# Substitutions in a nanobody against a MutT/nudix family protein

The target is a MutT/nudix family protein from Bacteroidota.

Target sequence: MSTYTSKIFVTVDILVINNETEEILLIKRLNEPFKDCWALPGGFVDENEDLEAAAHRELKEETNLEVEELYQIGAFGTPGRDPRGHMISIAYLGYSNDTENTKAMDDAKELKWFNINNLPKLAFDHREIIEMAITE

Starting nanobody, numbered sequentially like the target: EVQLVESGGGLVQPGGSLRLSCTTSTSISSLLSMGWYRQAPGKQRELVASINSNGYLWYADSMKGRFTISRDNARNTVFLEMNNLTTEDTAVYYCNAIELTPSKKFLDYWGQGTQVTVSS

In silico complex, binder last:
């Protein structure tokens, strides 16, 4: 009997937009690769976890933010987009005007809202994810 | 704990070549990825190249075409072939390994570094 061991991993990345200020929430990465670059909140989908549930969980864990609805906006799976391994990211979009609650920083190095027309240097392919979302 | 031992650094003239080696204390196939970082004096450490468990290669844009990463799973060794070196390639080169734990944590392991000096 053979066993199947996946060499492809699935993550989620969450784009939260404040439509009133035209800002997007980003975290500052603590570890290599792309240490000190800004990135979308995100992480692995856990075993037996639904994608939307993973997106809500990762958003809460990294930013303390909860949103009512997250919309799946695409999959980003080009090999090499993540130098650590073959990572496919399922991107989610949500909206929030609650900028005050995201200032609580547990385990994250830094958390900040950025104007979507003046984004910082971004890790991985996260600029492509954001650009796709704002042109839809 | 994963132990990493680099070798192959040294002094080389501009336009020259070097081959760096990094041997691990564990099977390479049990690691998510291995790679090479470098740090020049006064600069931040930067990723040069990596090879993941699937064999996919990643290179920083400035190294494409000059550097080649490869691995020998049987010998638990990763190589960096560096060609057409310039003085801007002078740095300490660090081997890095990434383990993904069963609890979904990334663990980084680092070698001691090997000095590469490119000077005329």
């Amino acid at each position: 009997m053979s066993t199947y061991t996946s060499k492809i991993f699935v993550t989620v990345d969450i784009l939260v937009i404040n439509n009133e200020t035209e800002e997007i929430l980003l975290i500052k990465r603590l570890n290599e690769p792309f240490k000190d670059c800004w990135a979308l909140p995100g992480g692995f989908v856990d075993e037996n976890e639904d994608l939307e549930a993973a997106a809500h969980r990762e958003l809460k864990e990294e930013t303390n933010l909860e949103v009512e609805e997250l919309y799946q906006i695409g999959a980003f799976g080009t090999p090499g987009r993540d130098p650590r391994g073959h990572m496919i990211s399922i991107a989610y979009l949500g909206y929030s005007n609650d900028t005050e609650n995201t200032k609580a920083m547990d385990d994250a190095k830094e958390l900040k809202w950025f104007n979507i027309n003046n984004l910082p240097k971004l890790a991985f392919d996260h600029r492509e994810i954001i650009e796709m979302a704002i042109t839809e | 704990e994963v132990q990493l031992v680099e070798s192959g650094g040294g002094l080389v003239q501009p336009g020259g070549s070097l081959r760096l080696s990094c041997t691990t204390s564990t099977s390479i196939s049990s690691l998510l990825s291995m790679g090479w970082y470098r740090q020049a004096p006064g600069k931040q450490r930067e990723l040069v190249a990596s090879i993941n468990s699937n064999g996919y290669l990643w290179y920083a844009d400035s190294m494409k075409g000059r550097f080649t990463i490869s691995r020998d799973n049987a010998r638990n060794t990763v190589f960096l072939e560096m060609n057409n070196l310039t003085t801007e390639d002078t740095a300490v080169y660090y081997c890095n390994a990434i383990e993904l734990t069963p609890s979904k944590k990334f663990l980084d392991y680092w070698g001691q570094g090997t000095q590469v000096t490119v000077s005329s």

All structures and effects described here are predictions from a structural model, plausible but untested by experiment.

## Trial 1: K104P

The binder's K104, in CDR3, packs against the target's F44. With proline in its place, the design ranks worse than the start, which remains the running best. The model no longer settles on a binding pose. Proline restricts the backbone and lacks an amide hydrogen, so it may disturb the shape of the loop.

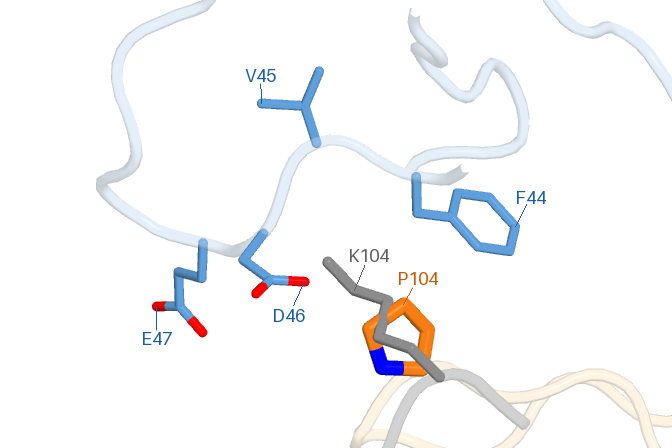
K104P near the target's F44, V45, D46 and E47, with the old side chain gray, the new one orange and target residues blue. Here and below, any dashes link polar atoms that lie close in one sampled model; the discussion ignores those that don't recur across predictions.

## Trial 2: S33E

S33, in the binder's CDR1, only grazes the target's R84. The glutamate variant is predicted to bind much more weakly and is set aside. Its placement on the target is uncertain. Glutamate could in principle pair with arginine, but there may be too little room here for a long, charged side chain.

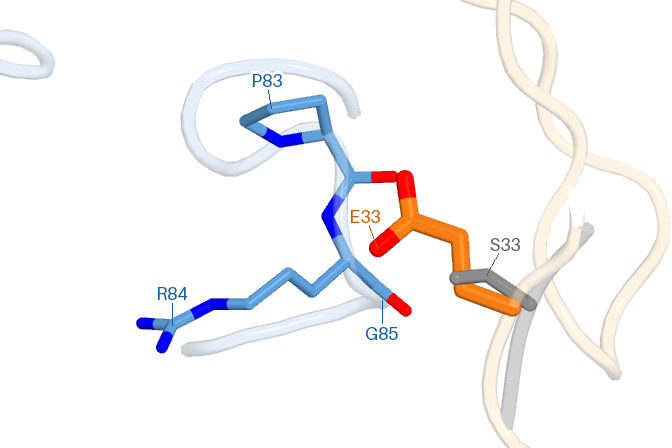
S33E laid onto the earlier design's pose, beside the target's P83, R84 and G85.

## Trial 3: S33A and L100Q

Alanine replaces the binder's S33, at the edge of the target's R84, and glutamine replaces CDR3's L100, which rests on the target's F44. The pair comes out far behind in the prediction, with no reliable pose. Losing the serine hydroxyl could matter, as could putting a polar amide against an aromatic ring, but the two effects cannot be separated.

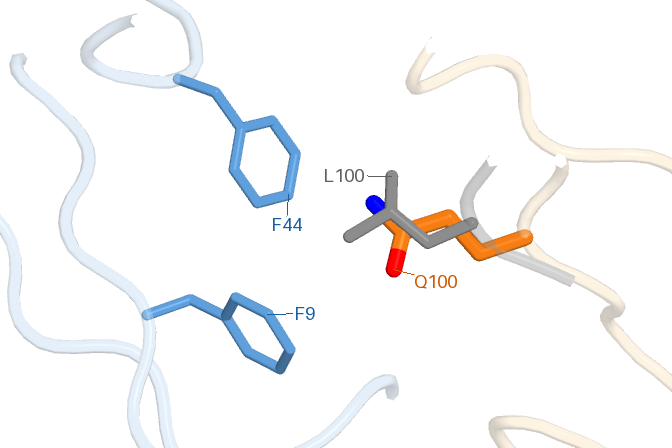
L100Q with the target's F9 and F44.

## Trial 4: W58A

W58, in the binder's CDR2, lies against the target's loop residues G80 and P83. The predicted effect of alanine is negative, and the model cannot dock the variant with confidence. A broad indole ring suits the shallow surface that glycine and proline present, and a methyl group probably covers too little of it.

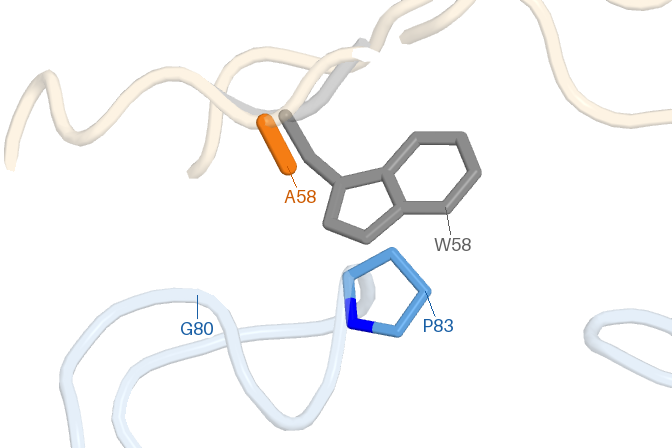
W58A with the target's G80 and P83.

## Trial 5: L32Y and Y56V

The binder's L32, in CDR1, touches the target's F9, while Y56, in CDR2, touches the target's H86. With tyrosine at 32 and valine at 56, the design ranks far worse and has no dependable pose. One side chain grows and the other shrinks, so crowding, lost packing or both could be responsible.

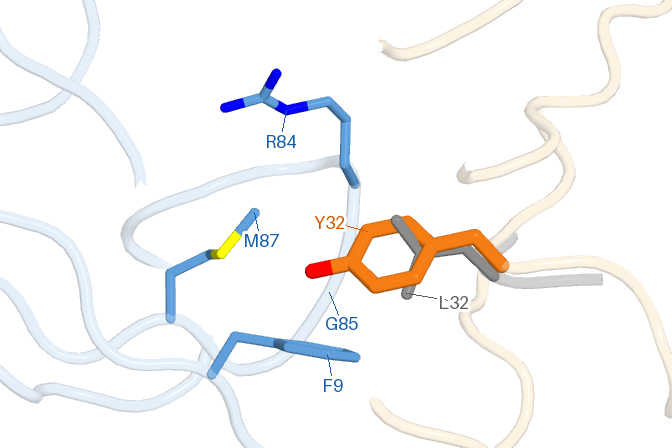
L32Y among the target's F9, R84, G85 and M87.

## Trial 6: S50D

In CDR2, the binder's S50 hydrogen-bonds to the backbone of the target's P83. The aspartate variant is predicted to bind more weakly, and its position on the target is unresolved. Proline's backbone offers only a carbonyl oxygen as a partner. Serine can donate a hydrogen bond to it, whereas a charged aspartate cannot and would probably be repelled.

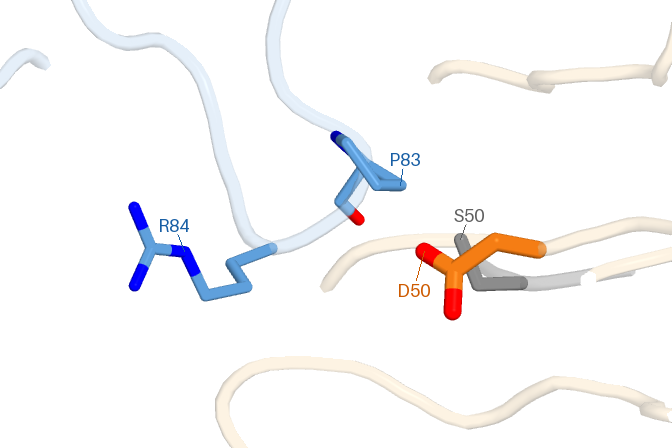
S50D beside the target's P83 and R84.

## Trial 7: I98R

The binder's I98, in CDR3, packs against the target's R84. Arginine here comes out far behind in the prediction, so the starting design is still the running best. No convincing complex emerges. A likely reason is that a compact hydrophobic residue has given way to a long, positive one right next to another positive charge.

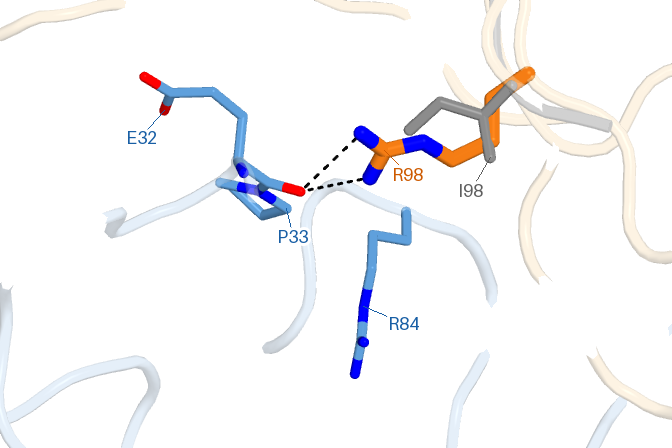
I98R with the target's E32, P33 and R84.

## Trial 8: S33R

Arginine is now tried in place of the binder's S33, with its light contact to the target's R84. The predicted effect is strongly negative, and the pose is again uncertain. Charge repulsion may contribute, but glutamate fares badly too. The simpler inference is that this position has no room for a long side chain of either charge.

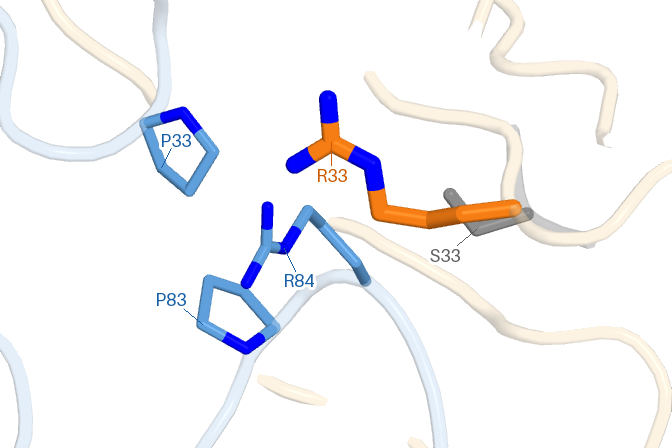
S33R laid onto the earlier design's pose, near the target's P33, P83 and R84.

## Trial 9: N52D

N52, in the binder's CDR2, makes only glancing contact with the target's R84, G85 and H86. With aspartate, the modelled interface improves, and this variant becomes the running best.

D52 packs against the target's G85, and other contacts shift as well. The binder's framework residue R45 gains a salt bridge to the target's E32. The binder's Y56 leaves the target's H86 to pack on G80 and hydrogen-bond to the backbone of P79. Aspartate is nearly the same size as asparagine, and its charge may suit the neighborhood of the target's R84, although no salt bridge between them appears. The gain may instead come from the wider adjustment in fit.

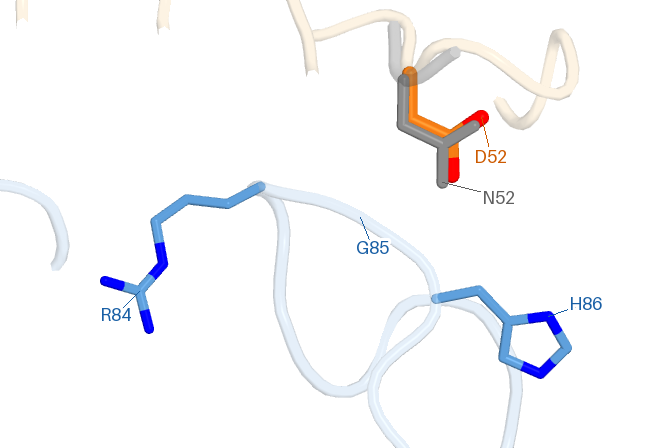
N52D beside the target's R84, G85 and H86.

## Trial 10: S50D

Aspartate again replaces the binder's S50, this time with D52 in place and the serine still hydrogen-bonded to the backbone of the target's P83. The variant ranks far worse than the running best and cannot be placed reliably. The missing hydrogen-bond donor is a plausible cause in both backgrounds, and a second negative charge close to D52 may add to the cost.

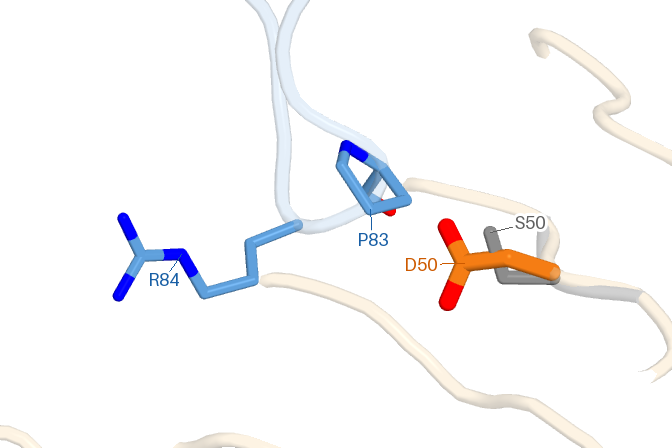
S50D laid onto the earlier design's pose, next to the target's P83 and R84.

## Trial 11: F106M

In the running best, CDR3's F106 sits against the target's F44, R84 and M87. With methionine, the modelled interface deteriorates sharply.

M106 still reaches the target's F44 and R84 but not M87, and the binder's K104 loses its packing on F44. A new hydrogen bond from the binder's D52 to the backbone of the target's H86 does not make up the difference. The flat, rigid ring probably fills this site and supports its neighbors in a way that a flexible chain cannot.

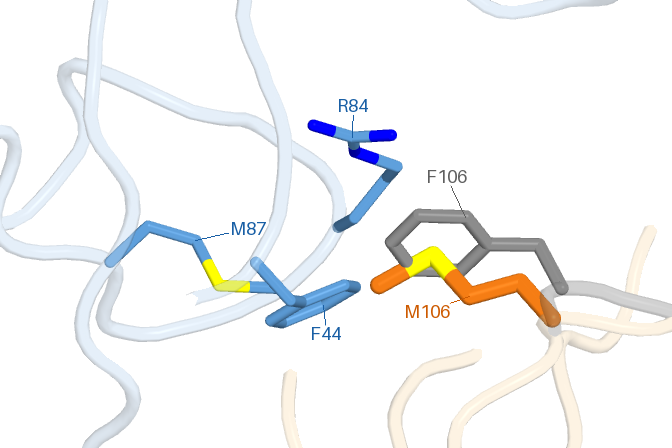
F106M among the target's F44, R84 and M87.

## Trial 12: L32Y and F106S

Tyrosine replaces the binder's L32, which now touches the target's F9 and R84, and serine replaces F106, which touches the target's F44, R84 and M87. The design is predicted to bind much more weakly, and the model finds no trustworthy pose. Given the methionine result, removing the ring at 106 is a likely cost, but tyrosine at 32 may share the blame.

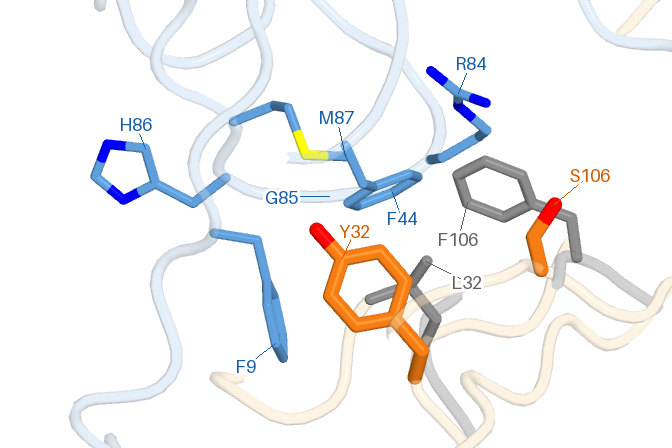
L32Y and F106S with the target's F9, F44, R84, G85, H86 and M87.

## Trial 13: S53I and K104L

The binder's S53, in CDR2, just brushes the target's K7. The binder's K104 packs on the target's F44 and hydrogen-bonds to the backbone of V45. With isoleucine at 53 and leucine at 104, the design comes out ahead in the prediction, and both substitutions join D52 in the running best.

I53 packs against the target's K7, plausibly along the hydrocarbon part of the lysine. L104 gives up the hydrogen bond but stays on the target's F44, offering the ring a nonpolar partner without proline's backbone constraint. Neither substitution is tested alone, so the credit belongs to the pair.

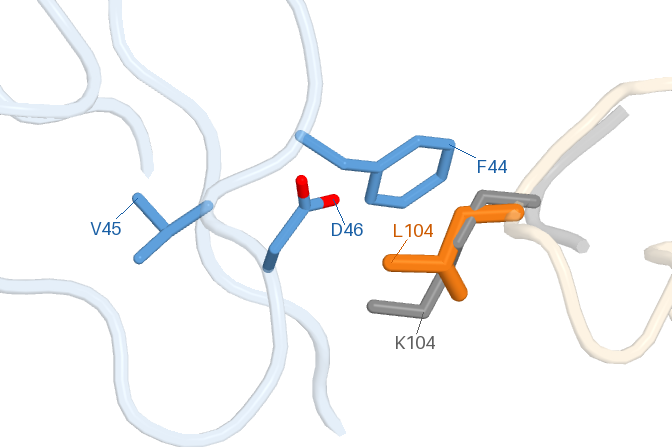
K104L beside the target's F44, V45 and D46.

## Trial 14: I98V

Valine, one carbon smaller, replaces the binder's I98 where it meets the target's R84. This variant is predicted to bind more tightly and is carried forward as the running best. V98 keeps the same partner, so the contacts alone do not explain the gain. Together with the arginine result, it suggests a snug site that prefers a small, uncharged side chain.

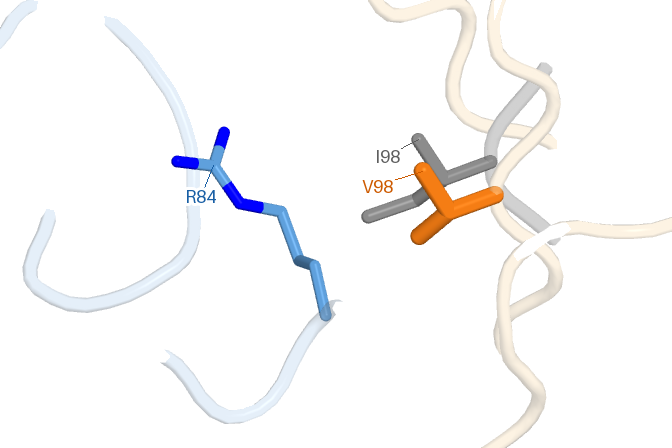
I98V against the target's R84.

## Trial 15: L32F

The binder's L32, in contact with the target's F9 and R84, is changed to phenylalanine. The predicted effect is strongly negative, and leucine stays.

F32 keeps both partners and also reaches the target's M87, but the binder's V98 loses its contact with the target's R84. The bulkier ring may disturb the packing around that arginine, which would also fit the poor showing of both designs containing Y32. Reaching an additional target residue does not necessarily make a better interface.

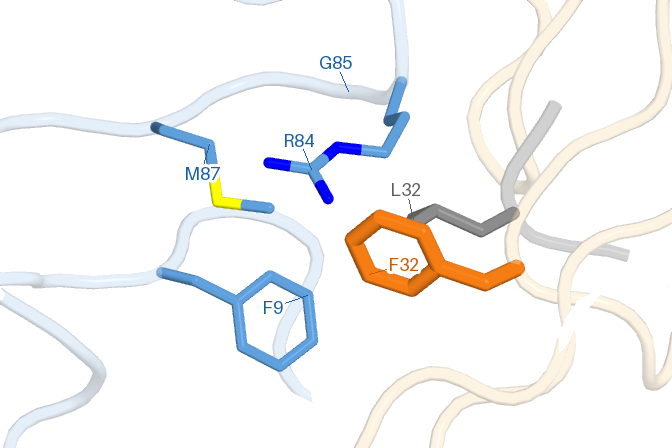
L32F among the target's F9, R84, G85 and M87.

## Trial 16: Y56F

The binder's Y56 packs on the target's P79 and G80 and hydrogen-bonds to the P79 backbone. Phenylalanine ranks about the same, so the running best keeps tyrosine. F56 preserves the packing and loses the hydrogen bond. The hydroxyl therefore seems to add little, perhaps because water would satisfy these polar groups about as well.

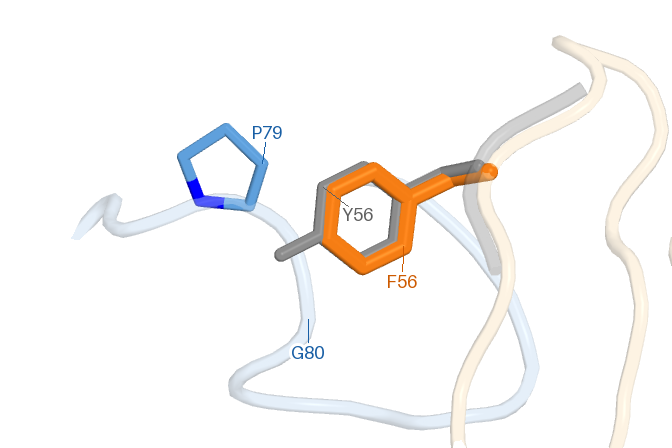
Y56F with the target's P79 and G80.

## Trial 17: L32M

Methionine is tried in place of the binder's L32, against the target's F9 and R84. The predicted effect is roughly neutral, and the running best is unchanged. M32 holds on to the target's F9, though not R84. It is close to leucine in volume and can bend, which may let it fit where an aromatic ring causes trouble.

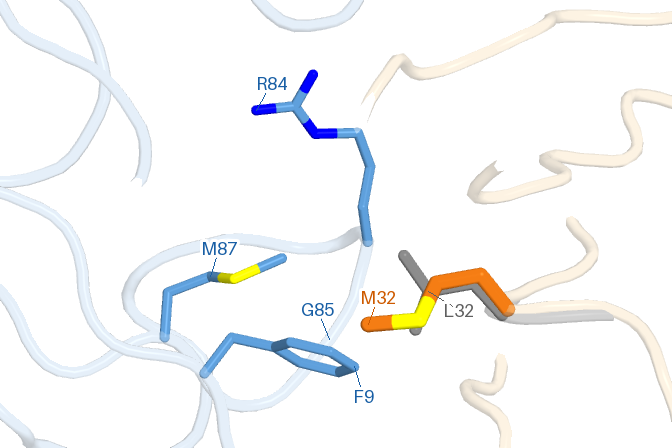
L32M with the target's F9, R84, G85 and M87.

## Trial 18: W58I

In the running best, the binder's W58 packs on the target's G80 and P83 and also hydrogen-bonds to the G80 backbone. Isoleucine comes out behind in the prediction, so tryptophan is retained. I58 touches both residues but cannot form the hydrogen bond. As with alanine, the likely cost is the loss of the indole's broad face and its NH donor, which hydrophobicity alone does not replace.

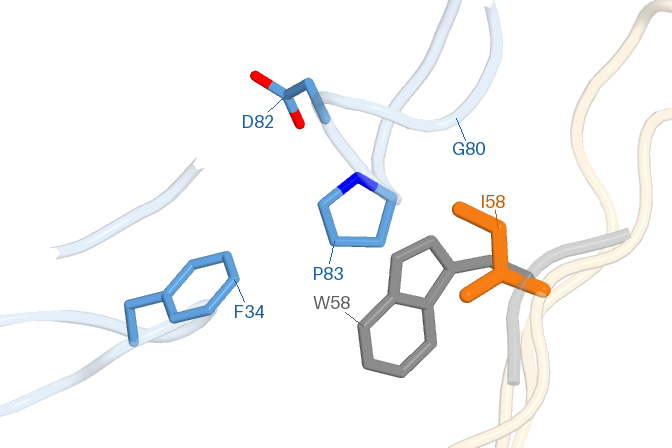
W58I near the target's F34, G80, D82 and P83.

## The best design

The best design overall carries N52D, S53I, I98V and K104L. It ranks far better than the start, and its interface is predicted with confidence.

Final sequence: EVQLVESGGGLVQPGGSLRLSCTTSTSISSLLSMGWYRQAPGKQRELVASIDINGYLWYADSMKGRFTISRDNARNTVFLEMNNLTTEDTAVYYCNAVELTPSLKFLDYWGQGTQVTVSS

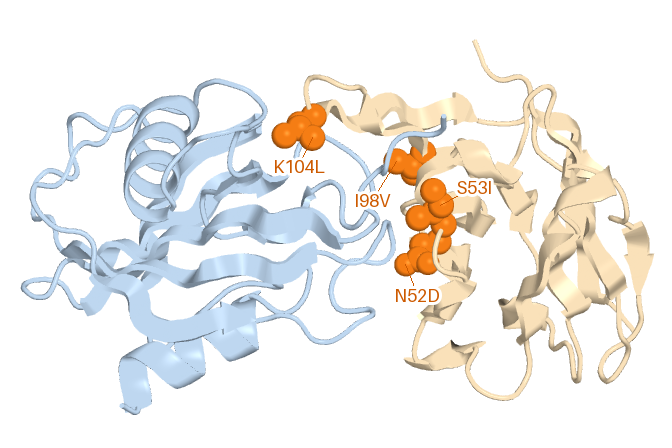
The whole final complex, with the target pale blue, the binder pale orange and the side chains that differ from the start as orange spheres.

## What this target wants from a binder

The predictions favor nonpolar packing on the target's F9, F44 and M87 and around R84. The binder does best with phenylalanine at 106, leucine or methionine at 32, and a compact valine at 98. Leucines at 100 and 104 cover the target's F44, and isoleucine at 53 meets its K7, although the evidence for these three comes only from paired substitutions.

Along the target's loop from P79 to H86, the predictions favor small side chains and flat rings. On the binder, that means serine at 33, serine at 50 as a donor to the backbone, aspartate at 52, tyrosine or phenylalanine at 56, and tryptophan at 58. The binder's framework also takes part, with Y37, R45 and W110 at the target's E32, Q44 at its K35 and D36, and L47 at its P83, but none of these positions is varied.

The changes to avoid, as modelled, are an aromatic ring at binder position 32, long charged side chains at 33, aspartate at 50, arginine at 98, proline at 104, and loss of the rings at 58 or 106. Around the target's R84, a close fit appears to matter more than simply supplying an opposite charge.